# Fitting a nanobody to the helices of CHCHD7

How can a binder grip a surface where oily side chains sit among charged and polar ones? It has to cover the nonpolar groups without leaving their polar neighbours cut off from water and short of a partner. That is the problem posed by this largely helical site on coiled-coil-helix-coiled-coil-helix domain-containing protein 7 (CHCHD7).

Target sequence: MKNTDAARMNPCLKEQEQTYKCFHKNNFDKEACQLHIENYKSCKSFWNFVKSERMRKGIRPALPPVEEREQIKQEYMSRFSTS

Starting nanobody, 126 residues: EVQLVESGGGLVQPGGSLRLSCAASGRTSSILLMAWYRQAPGKGRELVAGILINGGTLYADSVKGRFTISRDNAKNTLYLQMNSLRPEDTAVYYCVAMALLLGYSGYSSDDDFEYWGQGTLVTVSS

Modelled complex:
């Protein structure tokens, strides 16, 4: 991955990019892109949940490294969906 | 990869009801939200209702109080209960799912992040 600093700092970079792509295609019509906006918000909420749980447990770093994120996503997704 | 299959469309009289179903299969564990879009002839697609993974719902103003979105997690199935149907509800209804992406590390293309069904036709006419 050529831009590892961006992916390291923002686990929702792709969701953000998809939201911008939707706005570009739709003349920045928020209603047309409402689903993409909600997906981006949900992604941010999920990784904030992960970071908070890891901080509470004393796990470092709080934001998981890029290579661990698929496993962490699978581990935490069901807990997030019920919180 | 996620596959979505809609069912339950049909012809119904004004004031009637239909229940749409969308069965999700494949790697559904990454899905953060699901939604129903519709497209009437000659118009763009519009969001009808959405449900977030945490259970939060959203509705277009035109369907509030008449349509109810729900999800059966055990069956990986999304529902849209449509009551008090009107001729302007006539459209092809699409099931949509959006997945959690992992920045640059988890996915090979944009098509793996947004999944659409083939659509089911709802016609409201006397």
């Amino acid at each position: 991955m050529k831009n590892t600093d961006a992916a390291r700092m923002n686990p929702c970079l792709k969701e953000q990019e998809q939201t911008y792509k939707c706005f570009h295609k739709n003349n920045f019509d928020k209603e047309a892109c409402q689903l993409h906006i909600e997906n981006y918000k949900s992604c941010k909420s999920f990784w904030n949940f992960v970071k908070s749980e890891r901080m509470r447990k004393g796990i470092r770093p709080a934001l998981p490294p890029v290579e661990e994120r698929e496993q962490i996503k699978q581990e935490y997704m069901s807990r997030f969906s019920t919180s | 990869e996620v596959q979505l299959v809609e069912s339950g469309g049909g012809l119904v009289q004004p004031g009637g009801s239909l229940r749409l179903s969308c069965a999700a299969s494949g790697r559904t564990s990454s899905i953060l939200l699901m939604a129903w879009y519709r497209q009437a002839p000659g118009k763009g697609r519009e969001l009808v209702a959405g449900i977030l993974i945490n259970g939060g719902t959203l509705y277009a103003d035109s369907v509030k109080g008449r349509f109810t979105i729900s999800r059966d997690n055990a069956k990986n199935t999304l529902y849209l209960q449509m009551n008090s149907l009107r001729p302007e509800d006539t459209a092809v209804y699409y099931c949509v799912a959006m997945a959690l992406l992992l920045g640059y590390s988890g996915y090979s293309s944009d098509d793996d992040f947004e999944y659409w069904g083939q659509g089911t036709l709802v016609t409201v006419s006397s």

All structures and binding outcomes here come from computational prediction, and none is measured. Residues are numbered sequentially along each chain, without an antibody numbering scheme. Every mutation is in the binder, whose three binding loops are called CDR1, CDR2 and CDR3. Each variant is ranked against the incumbent, the best design so far, from which it is made.

## Y107F

Does predicted binding go up, go down or stay flat with Y107F?

It stays flat, and the starting design remains the incumbent. This CDR3 tyrosine has no stable contact with the target, and phenylalanine only grazes target K14. The hydroxyl that distinguishes them appears to have no job at the interface.

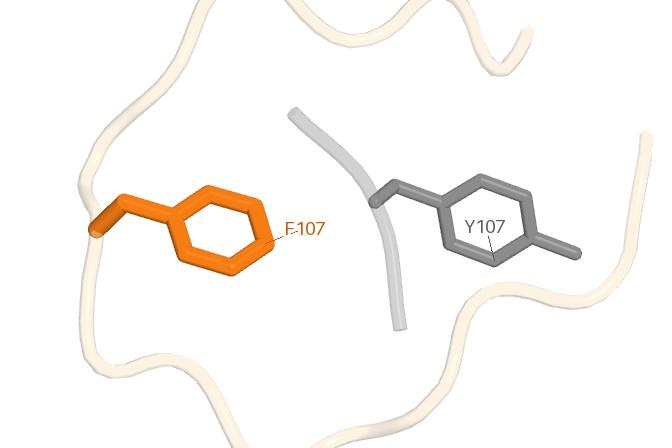
Y107F, with the old binder laid onto the new pose, the old side chain gray and the new one orange; target residues, blue in close-ups, are too distant to be drawn here. Here and below, any dashes link polar atoms that lie close in one sampled model; the text follows the consensus of the predictions, so the two can differ.

## S105T

Is the nanobody predicted to be a worse binder than the incumbent after S105T?

No, it is expected to bind about as well, and serine stays. Neither residue holds a contact with the target from this CDR3 position, so threonine's extra methyl group probably has little to cover.

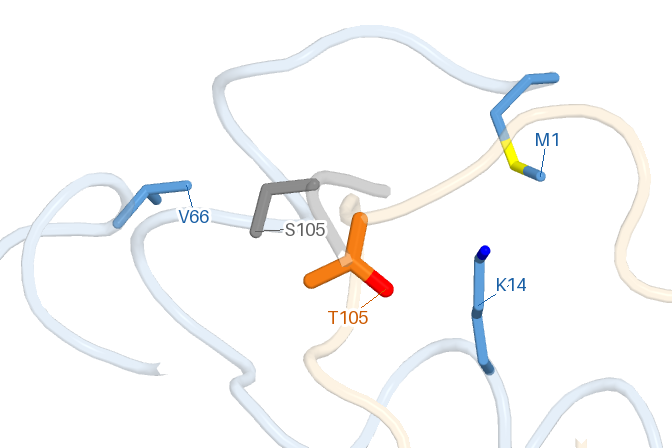
S105T, shown with target M1, K14 and V66.

## A35E

Is A35E predicted to strengthen or weaken binding?

It is predicted to weaken it greatly, and is dropped. Binder A35, in CDR1, rests against target L35, whereas the glutamate variant cannot be placed on the target with confidence. A long, charged side chain plausibly fits poorly where a methyl group meets a leucine, though without a reliable structure this remains an inference.

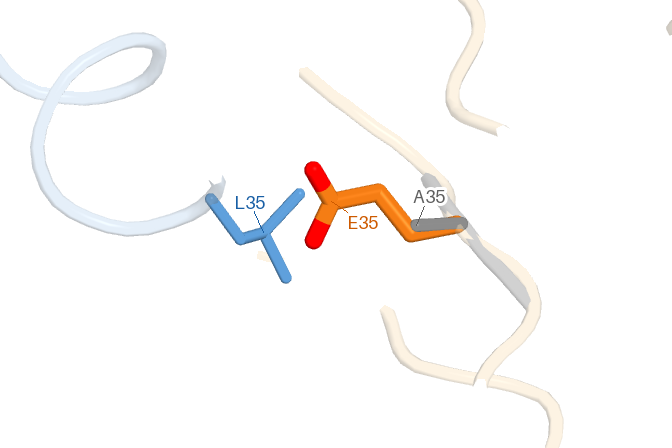
A35E beside target L35, with the variant laid onto the earlier design's pose.

## L58F

Up, down or flat: what does L58F do to modelled binding?

Up, by a large margin, and this variant becomes the incumbent. Leucine at this CDR2 position lies against target E38, while phenylalanine reaches both Q34 and E38. These polar target residues have carbon-rich stems, which a broad, flat ring can probably cover better than leucine can. The gain comes even though binder M98 loses contact with target H36.

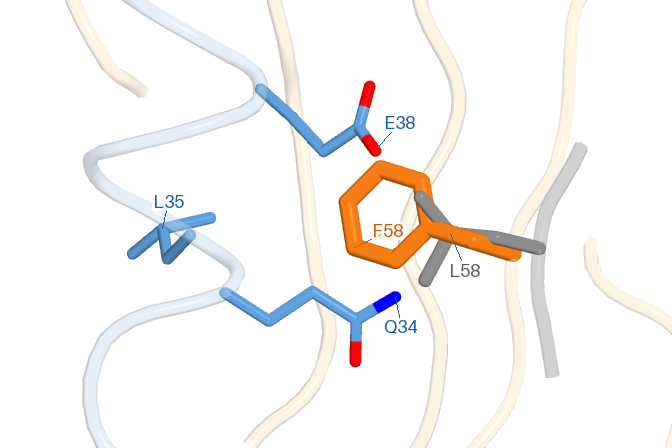
L58F, shown with target Q34, L35 and E38.

## Y104H

Does Y104H make a poorer binder than the incumbent?

No, predicted binding is about the same, and tyrosine is kept. In the incumbent, this CDR3 tyrosine leans on target V66. The smaller, more polar histidine only brushes target N3, A7, K14 and V66, which suggests that a firm contact here is dispensable.

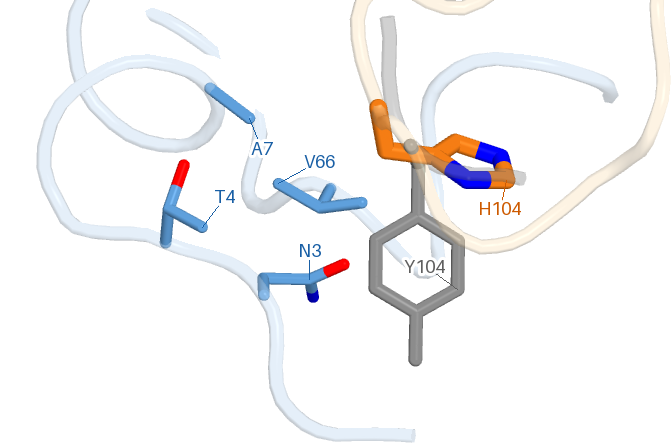
Y104H, shown with target N3, T4, A7 and V66.

## G106A

Should G106A be expected to tighten or loosen binding?

Neither; the prediction hardly moves, and glycine stays. This CDR3 glycine skims target K14, and alanine keeps no consistent contact. Alanine restricts the backbone more than glycine does, but the loop seems indifferent.

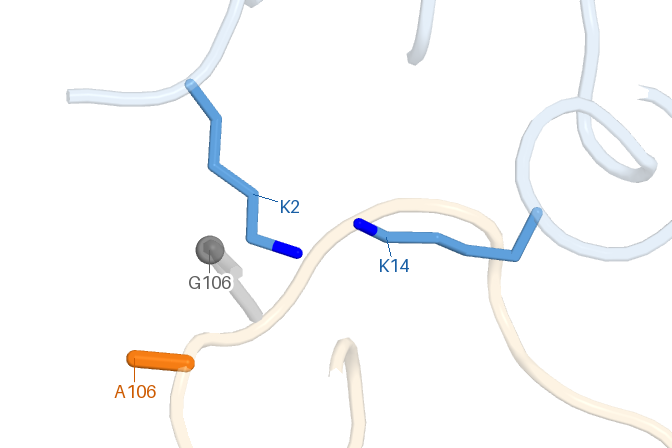
G106A, shown with target K2 and K14.

## N54R

Does computed binding rise, fall or hold level with N54R?

It rises, and N54R joins L58F in the incumbent. The CDR2 asparagine only just reaches target F80 and S81. Arginine lies against F80 and hydrogen bonds to the target's last residue, S83, including its backbone. Its length probably lets it do both jobs, covering an aromatic ring while delivering hydrogen bond donors to the chain's end.

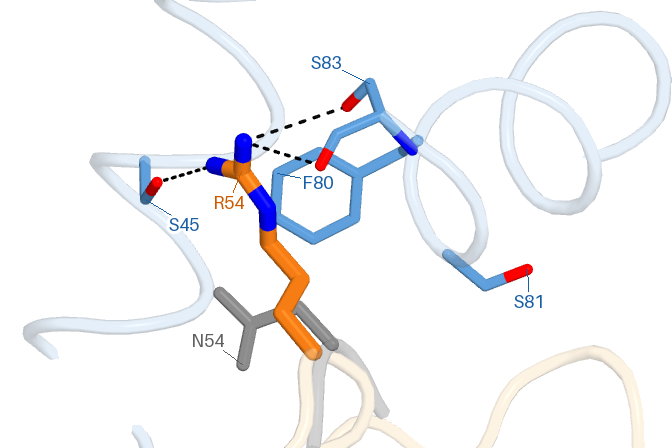
N54R, shown with target S45, F80, S81 and S83.

## S30D

Is binding expected to suffer with S30D?

No, it is predicted to stay about the same, and the mutation is not kept. The CDR1 serine hydrogen bonds to target K73. Aspartate makes a salt bridge with that lysine but also sits near the target's negative E70, so attraction and repulsion may cancel. Elsewhere, binder L32 gains contact with target F80, and binder F113 loses target H36.

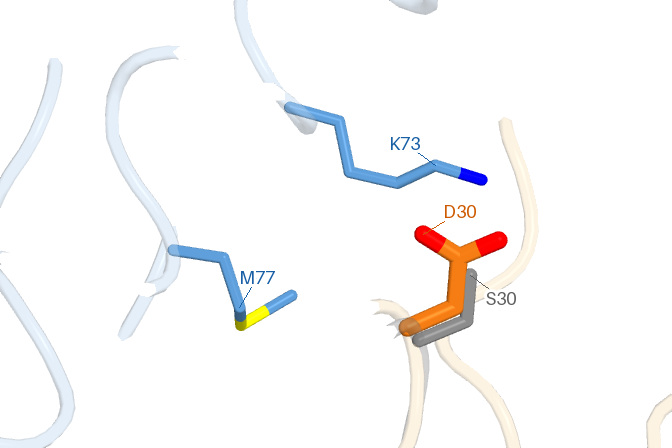
S30D, shown with target K73 and M77.

## L52A

Does L52A strengthen or weaken predicted binding?

Neither, so the incumbent stands. This CDR2 leucine makes only glancing contact with target E38 and S42, and alanine still grazes S42. Binder L32 trades target C43 for F80, while binder I53 loses target M77. The leucine's bulk apparently contributes little overall.

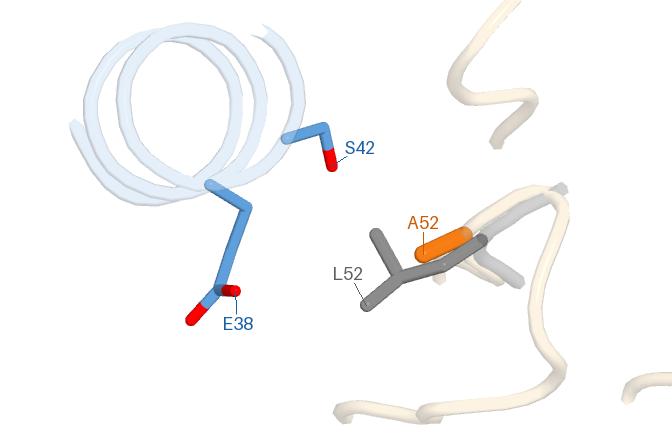
L52A, shown with target E38 and S42.

## Y104T

Is modelled binding up, down or flat after Y104T?

Flat, and tyrosine stays. In the current incumbent it merely brushes target A7, whereas threonine settles against target A7, R8 and V66. However, target K73 loses its hydrogen bond from binder S30 and its contact with binder L102. These changes may offset each other, or, as the histidine variant also suggests, this position may matter little.

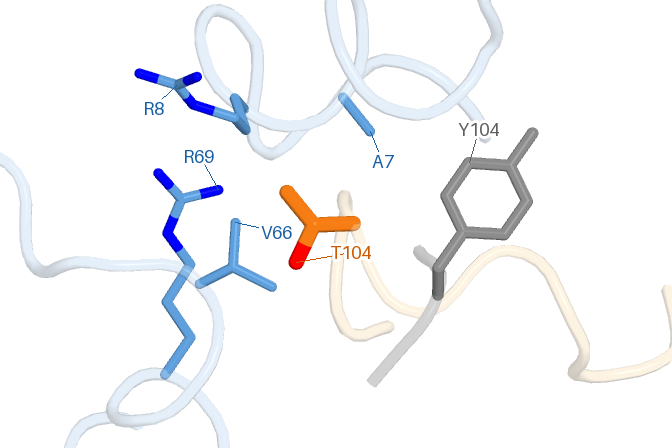
Y104T with target A7, R8, V66 and R69, the old binder laid onto the new pose.

## F58H

Is the nanobody a worse binder than the incumbent after F58H?

Yes, it is predicted to bind far worse, and phenylalanine is retained. The contacts with target Q34 and E38 disappear, and a new backbone hydrogen bond between binder A99 and target N39 does not compensate. A ring alone seems insufficient: histidine is smaller and more polar than phenylalanine, and probably costs more to take out of water.

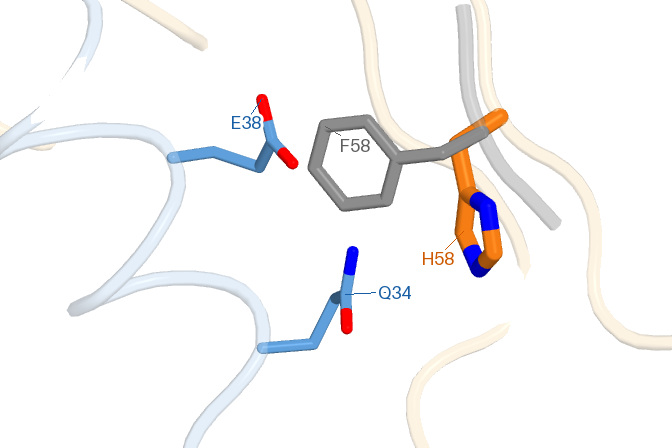
F58H, shown with target Q34 and E38.

## F113Y

Is F113Y predicted to strengthen or weaken the interaction?

Neither; it ranks about level and is not carried forward. At this CDR3 position both rings lie against target Q18 and H36, and tyrosine adds a hydrogen bond to H36. That bond may do no more than repay the hydroxyl's lost bonds to water.

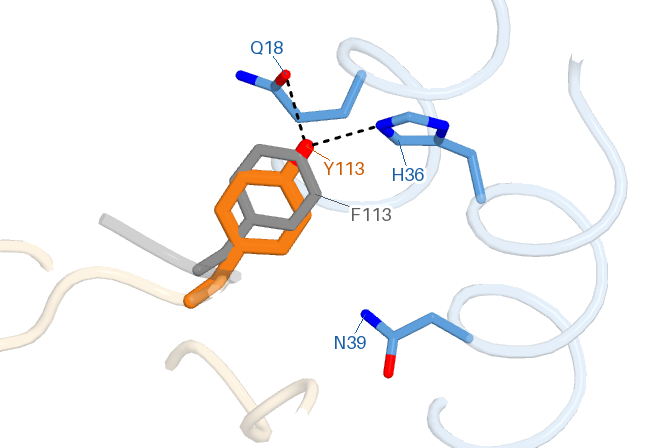
F113Y, shown with target Q18, H36 and N39.

## F58T

Which way, if any, does F58T move computed binding?

Down, so phenylalanine stays. Threonine gives up target Q34 and E38 and finds no lasting replacement. Binder A99 gains a backbone hydrogen bond with target N39, and binder D111 meets target K14, without making up the loss. Taken together, the residues tried at position 58 suggest a need for both reach and nonpolar surface. The contacts do not explain why histidine costs more than threonine.

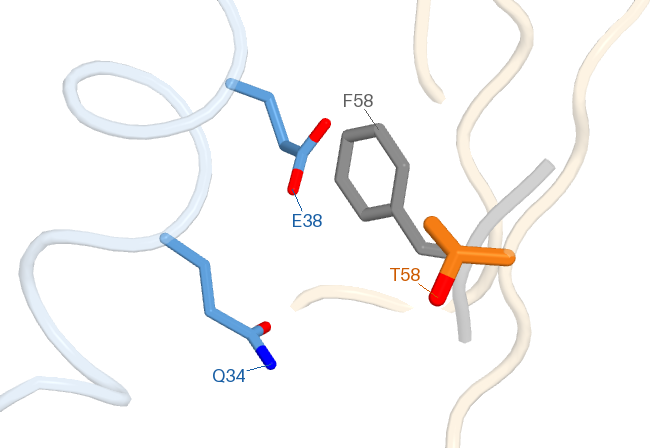
F58T, shown with target Q34 and E38.

## L100K

Does L100K leave the nanobody binding less well than the incumbent?

Yes, far less well in the prediction, and it is dropped. This CDR3 leucine nestles among target C43, F46, K73 and M77, while lysine only skims target E15 and K73. A positive charge is probably unwelcome in a mostly nonpolar patch that already includes a lysine. The damage also spreads: binder S30 loses its hydrogen bond to target K73, and binder L101 and L102 stop packing against target E15 and R69, respectively.

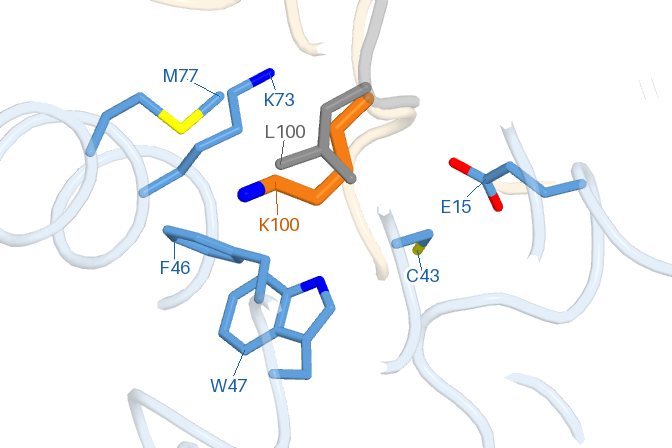
L100K, shown with target E15, C43, F46, W47, K73 and M77.

## F113N

Is binding expected to be stronger or weaker with F113N?

It is predicted to be stronger, and F113N enters the incumbent. Phenylalanine's contacts with target Q18 and H36 give way to a hydrogen bond from asparagine to Q18, while binder L102 loses touch with target K73. A small amide may suit these polar neighbours better than a bulky ring does. This would also fit tyrosine, which adds a hydrogen bond but keeps the ring and brings no gain.

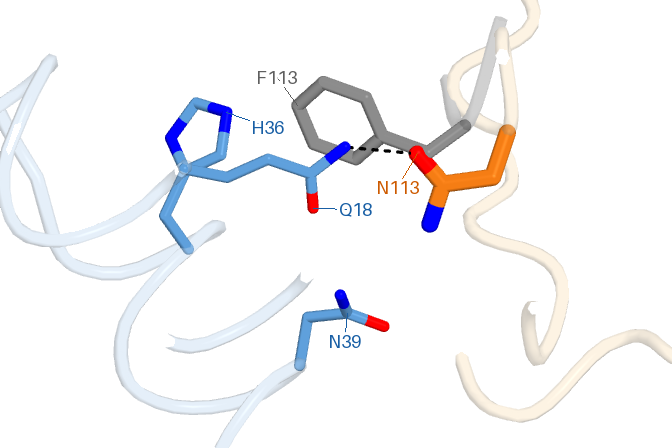
F113N, shown with target Q18, H36 and N39.

## S29F

Up, down or flat: how does S29F affect predicted binding?

Down, and serine is kept. This CDR1 serine lightly touches target M77, but phenylalanine finds no steady partner, and the nanobody shifts on the target. Binder A35 gains contact with target L35, binder L52 meets target E38, and binder Y37 hydrogen bonds to the backbone of target A32. Meanwhile, binder L32 comes away from target S42, C43 and M77, a loss that probably outweighs those gains.

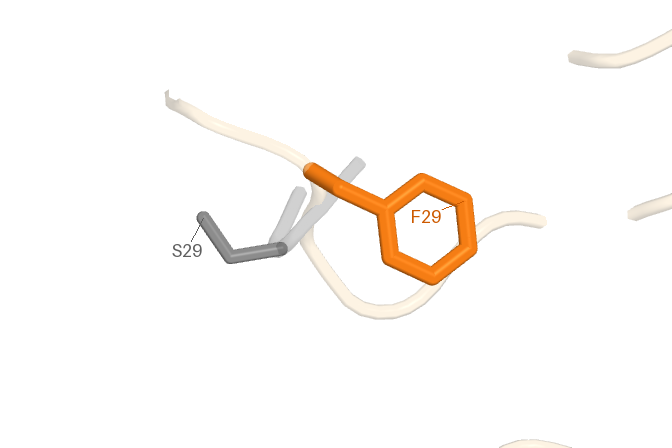
S29F, with the old binder laid onto the new pose and no target residue near enough to draw.

## Which design ranks highest?

The best design carries N54R, L58F and F113N. It is predicted to bind far better than the start, and its interface is modelled with confidence.

Final sequence: EVQLVESGGGLVQPGGSLRLSCAASGRTSSILLMAWYRQAPGKGRELVAGILIRGGTFYADSVKGRFTISRDNAKNTLYLQMNSLRPEDTAVYYCVAMALLLGYSGYSSDDDNEYWGQGTLVTVSS

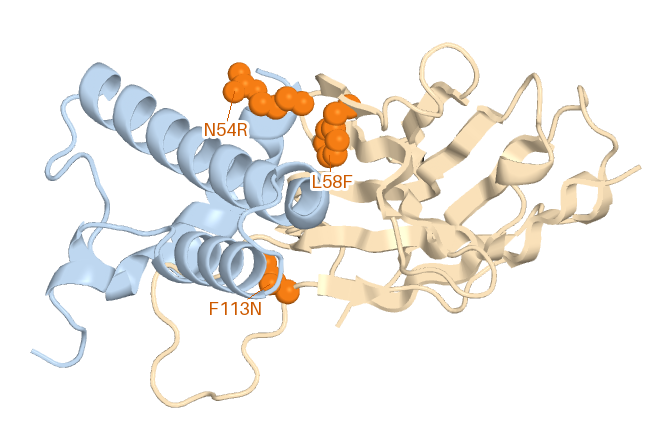
The whole final complex, with the target pale blue, the binder pale orange and the side chains changed by N54R, L58F and F113N as orange spheres.

## What does this target want from a binder?

The predictions favor a nonpolar core. Binder L100 sits among target C43, F46, K73 and M77, while binder L32 and I53 extend the coverage to target F80. Binder Y37 and M98 flank target L35, and position 58 does best with a large nonpolar ring across target Q34 and E38.

Around that core, they favor polar side chains of suitable length: a long arginine at binder position 54, reaching target S45, F80 and S83, and a compact asparagine at 113, bonding to target Q18. Binder L101 and E114 add hydrogen bonds to target E15 and H36, the former through backbone, though no variant tests them.

The predictions disfavor lysine at binder position 100, glutamate in place of the small alanine at 35, smaller or more polar residues at 58, and a bulky ring at 29. The mutations tried at 30, 52 and 104 to 107 make little difference. An added contact appears to help only when its chemistry also suits the neighbouring residues.